The target was the effector binding domain of a bacterial transcription activator from Streptomonospora.

Target sequence: MTSGPKHEVRAEQPYVAIPTKVTPREWGKAAALVTEVQDWLGAKCLSPAGPPFFRYWVIGGGDREHIMEVGAPVNGVPVGDGRVVPGTLPGGDYVTLVHKGDPERIDGAHEVLQDWAAGQGLAWIHRGTGANEVWGGRFEFYLSDPVRARKDACEVEIAYLVRNADTCAG

Starting minibinder: MSIEELAREINEAYEEIEAPGGPGLSNAETLYMIFEDLYEEYLAAPEEFDEEEVREIFEFILEELREILRRQ

However plausible, the structures and binding effects described here were predicted, not measured.

The first trial scored N27G, and the verdict was a loss in predicted affinity. In helix 2 of the binder, N27 had donated or accepted a hydrogen bond with target Y15 and rested against target W57. Glycine only grazed target E69, and further along the helix, binder M33 lost contact with target P19 and I67. Removing the side chain probably cost local packing and may also have loosened the helix. The starting design remained the running best.

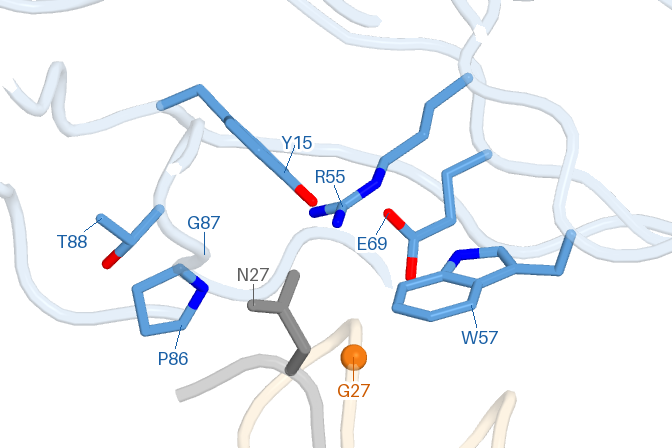
N27G near target Y15, W57 and E69, with the old side chain in gray, the new residue in orange and the target's residues in blue. Each close-up shows one of several predicted models, with close polar atoms joined by dashes; only those that persist from model to model count as bonds in the text.

Variant P23A+T30A+F60W, scored against the target, showed a computed gain in affinity and became the running best. Binder loop position 23 made no lasting contact as either residue. In helix 2, A30 gave up the threonine's hydrogen bond to target E69 but still lay against target W57 and E69, while binder S26 formed hydrogen bonds to E69 and the backbone of target P86. In helix 3, F60 had touched only target R127, whereas the larger tryptophan also reached target W57 and V134. Broader nonpolar coverage may have helped, although no mutation was tested alone.

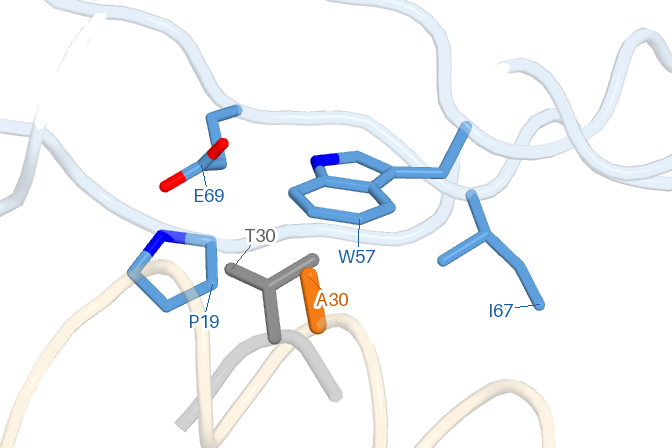
T30A among target P19, W57, I67 and E69.

M33F+L38Y+W60Y gave a far worse binder in the prediction and was discarded. In helix 2, F33 added target T20 and K21 to the methionine's partners, and Y38 leaned on target N132, which leucine had scarcely reached. However, Y60 no longer met target W57, and binder E53 lost its hydrogen bond to N132. The smaller ring at position 60 or the added bulk in helix 2 could each have been responsible.

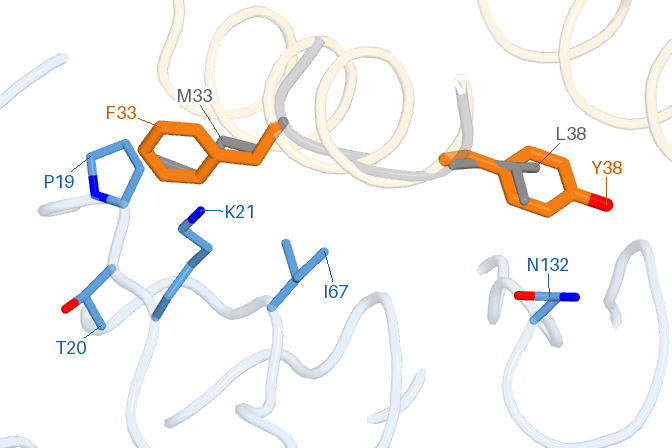
M33F and L38Y with target P19, T20, K21, I67 and N132.

Predicted engagement of the target by the E41D variant persisted essentially unchanged. Binder E41, in helix 2, had formed a salt bridge with target R64, and aspartate, a methylene shorter, made no stable contact. The ion pair therefore appeared to contribute little, as is common where water competes for charged groups. The running best kept E41.

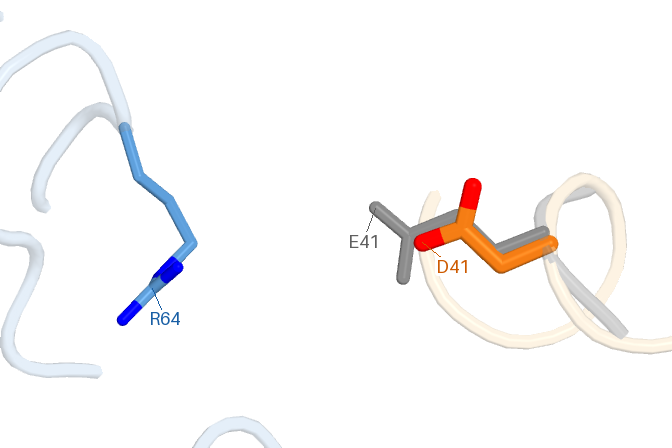
E41D and target R64.

When N27Y was scored, the verdict was a large predicted loss. In the running best, binder N27 made hydrogen bonds to target Y15 and the backbone of target T88. Tyrosine kept only the contact with target W57, while binder L31 parted from W57 and binder M33 from target P19. The ring was probably too large for this site and disturbed the seating of helix 2, and it was not retained.

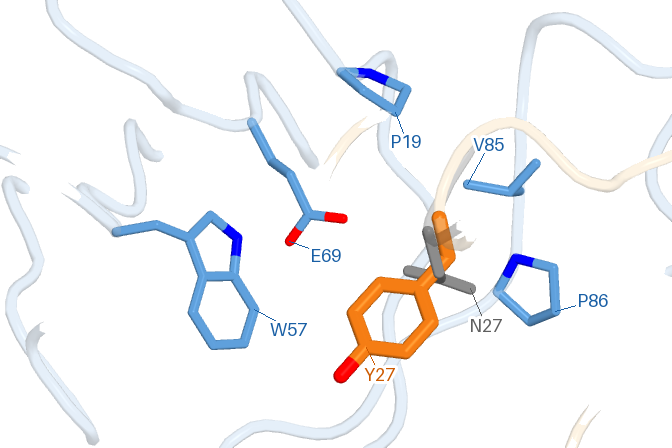
N27Y near target P19, W57, E69, V85 and P86, with the old binder laid onto the new pose.

Against the target, variant N27H+M33N+R71K showed a steep fall in modelled affinity and was rejected. H27 touched target W57 and G87 without reproducing the asparagine's hydrogen bonds. The more polar N33 stayed by target I67 but exchanged target P19 for K21, and K71 in helix 3 lost the arginine's marginal contact with target E12. The backbone bond between binder S26 and target P86 also disappeared. The result was consistent with a poor fit for rings at position 27, though the other mutations may have shared the cost.

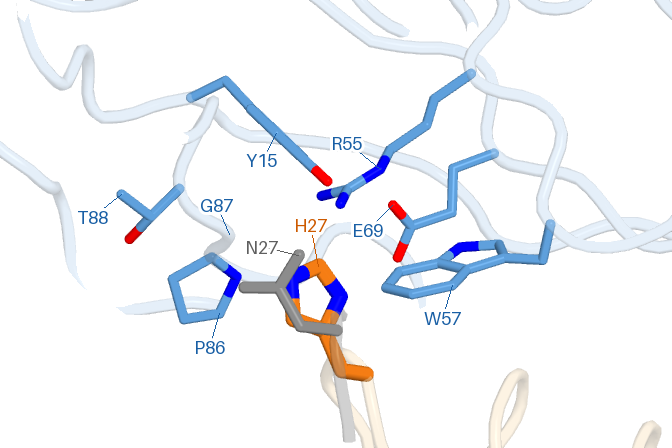
N27H amid target Y15, W57, G87 and T88.

I34V was predicted to make a better binder and was carried forward. In the middle of helix 2, isoleucine had contacted target W57, V58, I67 and V134. Valine let go of W57 and kept the rest, while binder W60 gained contact with target G136. A slightly smaller hydrophobic side chain may have allowed both helices to settle more comfortably on this nonpolar patch.

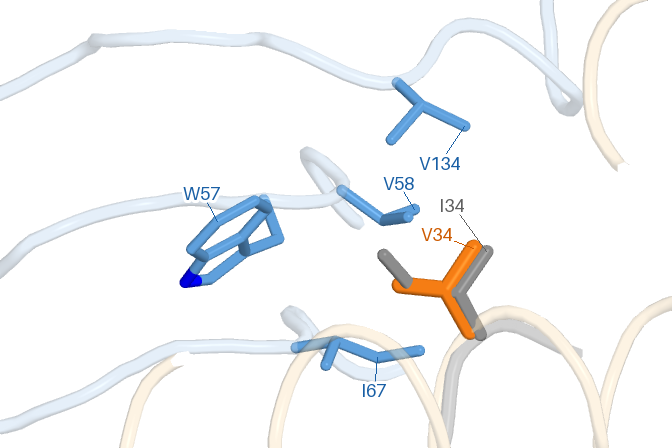
I34V against target W57, V58, I67 and V134.

Modelled engagement of the target waned in the A30Q variant. Glutamine preserved the alanine's contacts with target W57 and E69, reached target P19 and made a hydrogen bond to the backbone of target M68. Meanwhile, binder E29 and M33 lost P19, and binder W60 lost W57. The longer side chain seemed to gain its contacts at the expense of its neighbours, and A30 stayed.

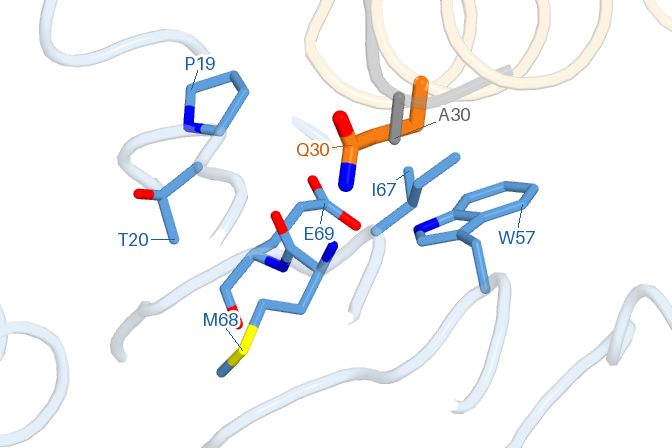
A30Q with target P19, W57, M68 and E69.

Scoring S26L returned a verdict of weaker predicted binding. Near the start of helix 2, serine had touched target V85 and made hydrogen bonds to target E69 and, backbone to backbone, to target P86. Leucine lay against target P86 and G87 with neither bond. A small polar residue probably suited this close approach to the target's strand better than a bulky one without a hydroxyl. The running best was unchanged.

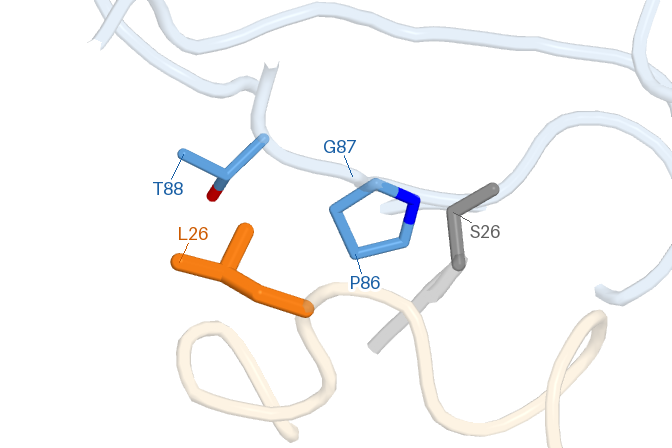
S26L beside target P86, G87 and T88, with the old binder superimposed on the new pose.

Variant L31D+E56Q+R71T, assessed against the target, suffered a large loss in computed affinity and was set aside. D31 in helix 2 still adjoined target W57, but placed a carboxylate where leucine had offered a nonpolar surface. In helix 3, Q56 lost the glutamate's contact with target R127, and T71 lost the salt bridge that arginine by then made with target E12. Binder W60 also withdrew from W57. Charge beside the target's tryptophan was a plausible cause, but could not be separated from the other changes.

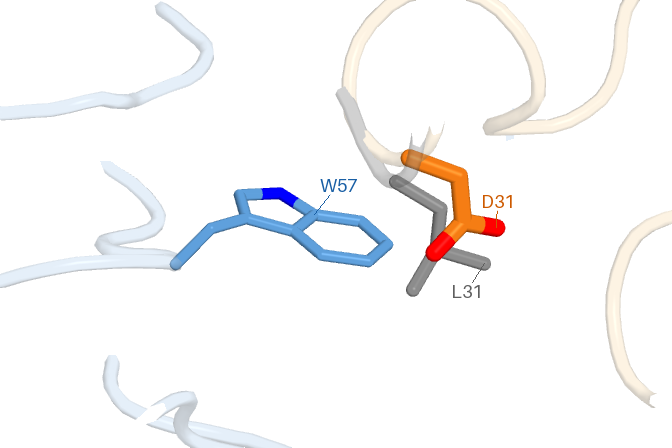
L31D next to target W57.

A30P+E53D+I57R yielded a binder predicted to be much worse, and none of these mutations was kept. P30 had the same partners as alanine, but proline tends to distort helices, and nearby binder S26 lost its hold on target E69, V85 and P86. In helix 3, E53 had made hydrogen bonds to target T129 and N132, whereas the shorter D53 merely brushed target G128. R57 kept the isoleucine's contacts with this target loop and added a bond to the backbone of N132. The damage could have arisen in either helix.

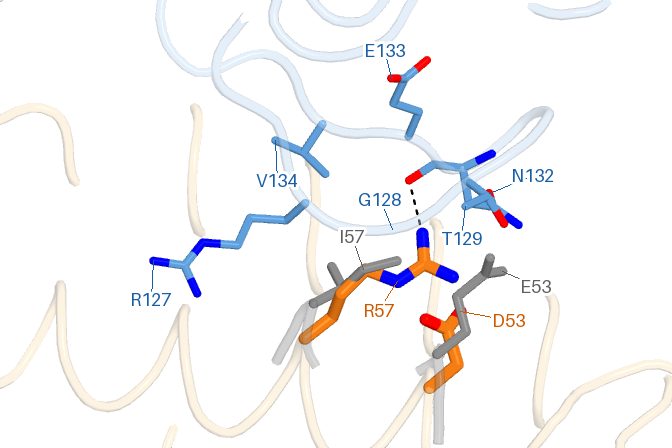
I57R and E53D along target R127, G128, T129 and N132.

Engagement of the target by the E29I variant intensified in the prediction, making it the running best. Both side chains at this helix 2 position lay against target P19, but isoleucine was presumably the better match for the nonpolar proline ring. Neighbouring binder residues also gained contacts: A23 formed a backbone hydrogen bond with target G87, L25 met target V85, and M33 reached target T20.

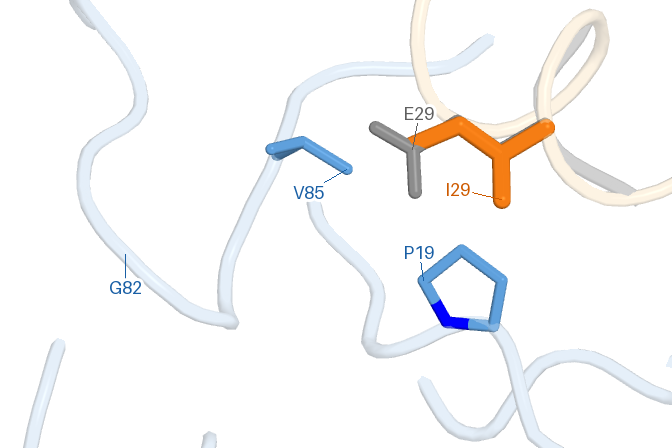
E29I near target P19, G82 and V85.

N27I was scored, and the computed verdict was roughly neutral. Isoleucine gave up the hydrogen bonds to target Y15 and T88 but fitted against target W57, G87 and T88. In this background, then, packing apparently could replace those bonds. Taken with the glycine, tyrosine and histidine variants, this suggested that moderate size mattered more here than polarity. N27 was retained.

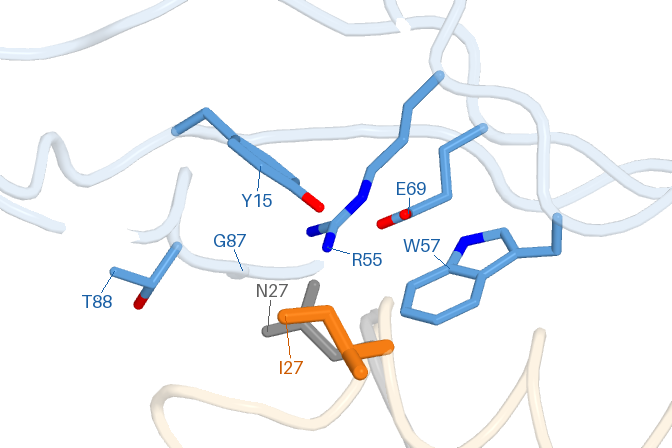
N27I among target Y15, W57, G87 and T88.

For variant L25M+S26D+L31T, predicted affinity for the target dropped sharply, and the running best stood. Binder L25 and S26 had each touched target V85 and bonded to the backbone of target P86. M25 had no persistent partner, D26 met only target G87, and T31 hardly reached target W57, which leucine had covered. Hydrogen bonds from binder A23 and N27 to the target's backbone were lost too. The start of helix 2 appeared to have come away from the strand, perhaps partly through repulsion between D26 and target E69, though no single cause was isolated.

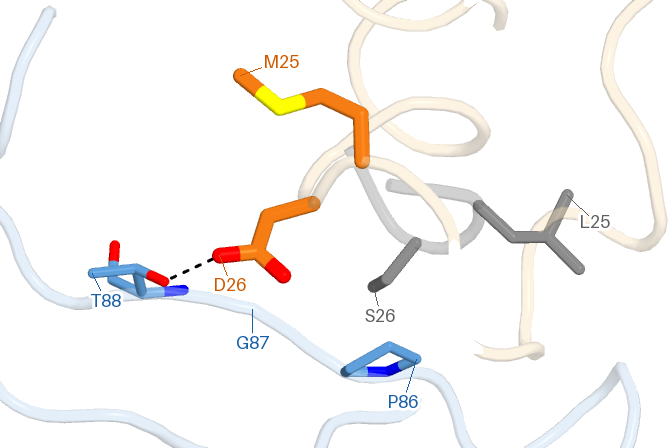
S26D and L25M near target P86, G87 and T88, with the old binder overlaid on the new pose.

V34Y made a worse binder by prediction and was not adopted. Tyrosine kept the valine's contacts with target V58, I67 and V134 and added a hydrogen bond to the backbone of target N132. However, binder A30 separated from target E69, and binder I57 from target R127. Since valine had also outperformed isoleucine, this site probably favored a compact side chain.

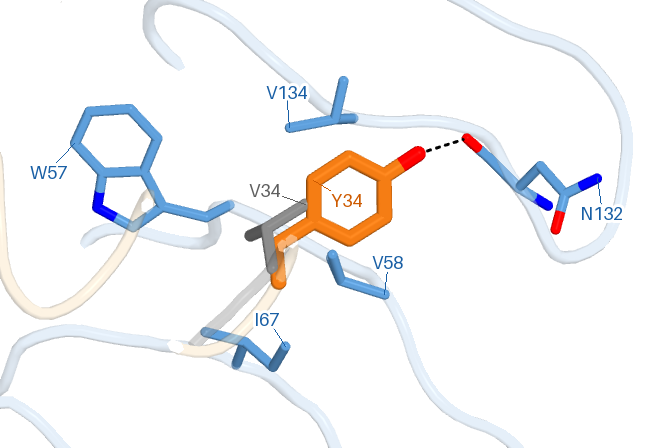
V34Y with target V58, I67, N132 and V134.

The best design overall carried P23A+E29I+T30A+I34V+F60W. It was predicted to bind far better than the starting design, and its interface was modelled with confidence.

Final sequence: MSIEELAREINEAYEEIEAPGGAGLSNAIALYMVFEDLYEEYLAAPEEFDEEEVREIFEWILEELREILRRQ

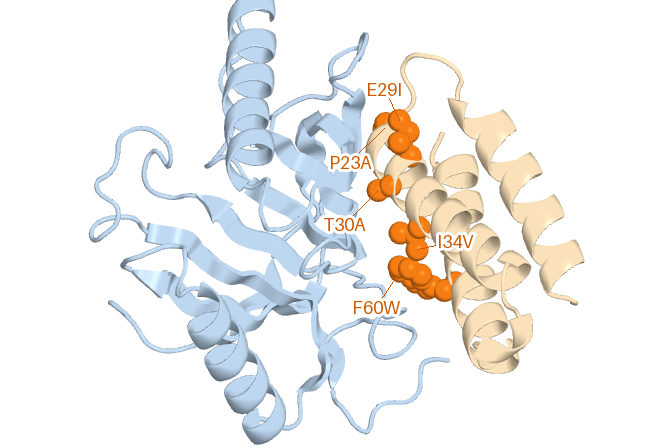
The whole final complex, with the target in pale blue, the binder in pale orange and the side chains that differ from the start as orange spheres.

Taken together, the predictions favored a binder whose helix 2 lay close against the target's strands. Binder A23, L25 and S26 made backbone hydrogen bonds with target P86 and G87, with a small polar residue preferred at position 26 and a medium-sized one, asparagine or isoleucine, at 27. The target's nonpolar surface around P19, W57, V58, I67 and V134 was best met by isoleucine at binder position 29, alanine at 30 and valine at 34. Binder L31, M33 and W60 completed that cover, and binder E53 and I57 held the target loop from R127 to N132, although these positions were changed only in combination. The salt bridge from binder E41 appeared dispensable.

The predictions disfavored glycine or tyrosine at binder position 27 and added bulk at 26, 30 or 34. Less certainly, they argued against acidic residues at 26 and 31 and proline at 30. A new hydrogen bond was no assurance of better predicted binding when the side chain that made it cost its neighbours their contacts.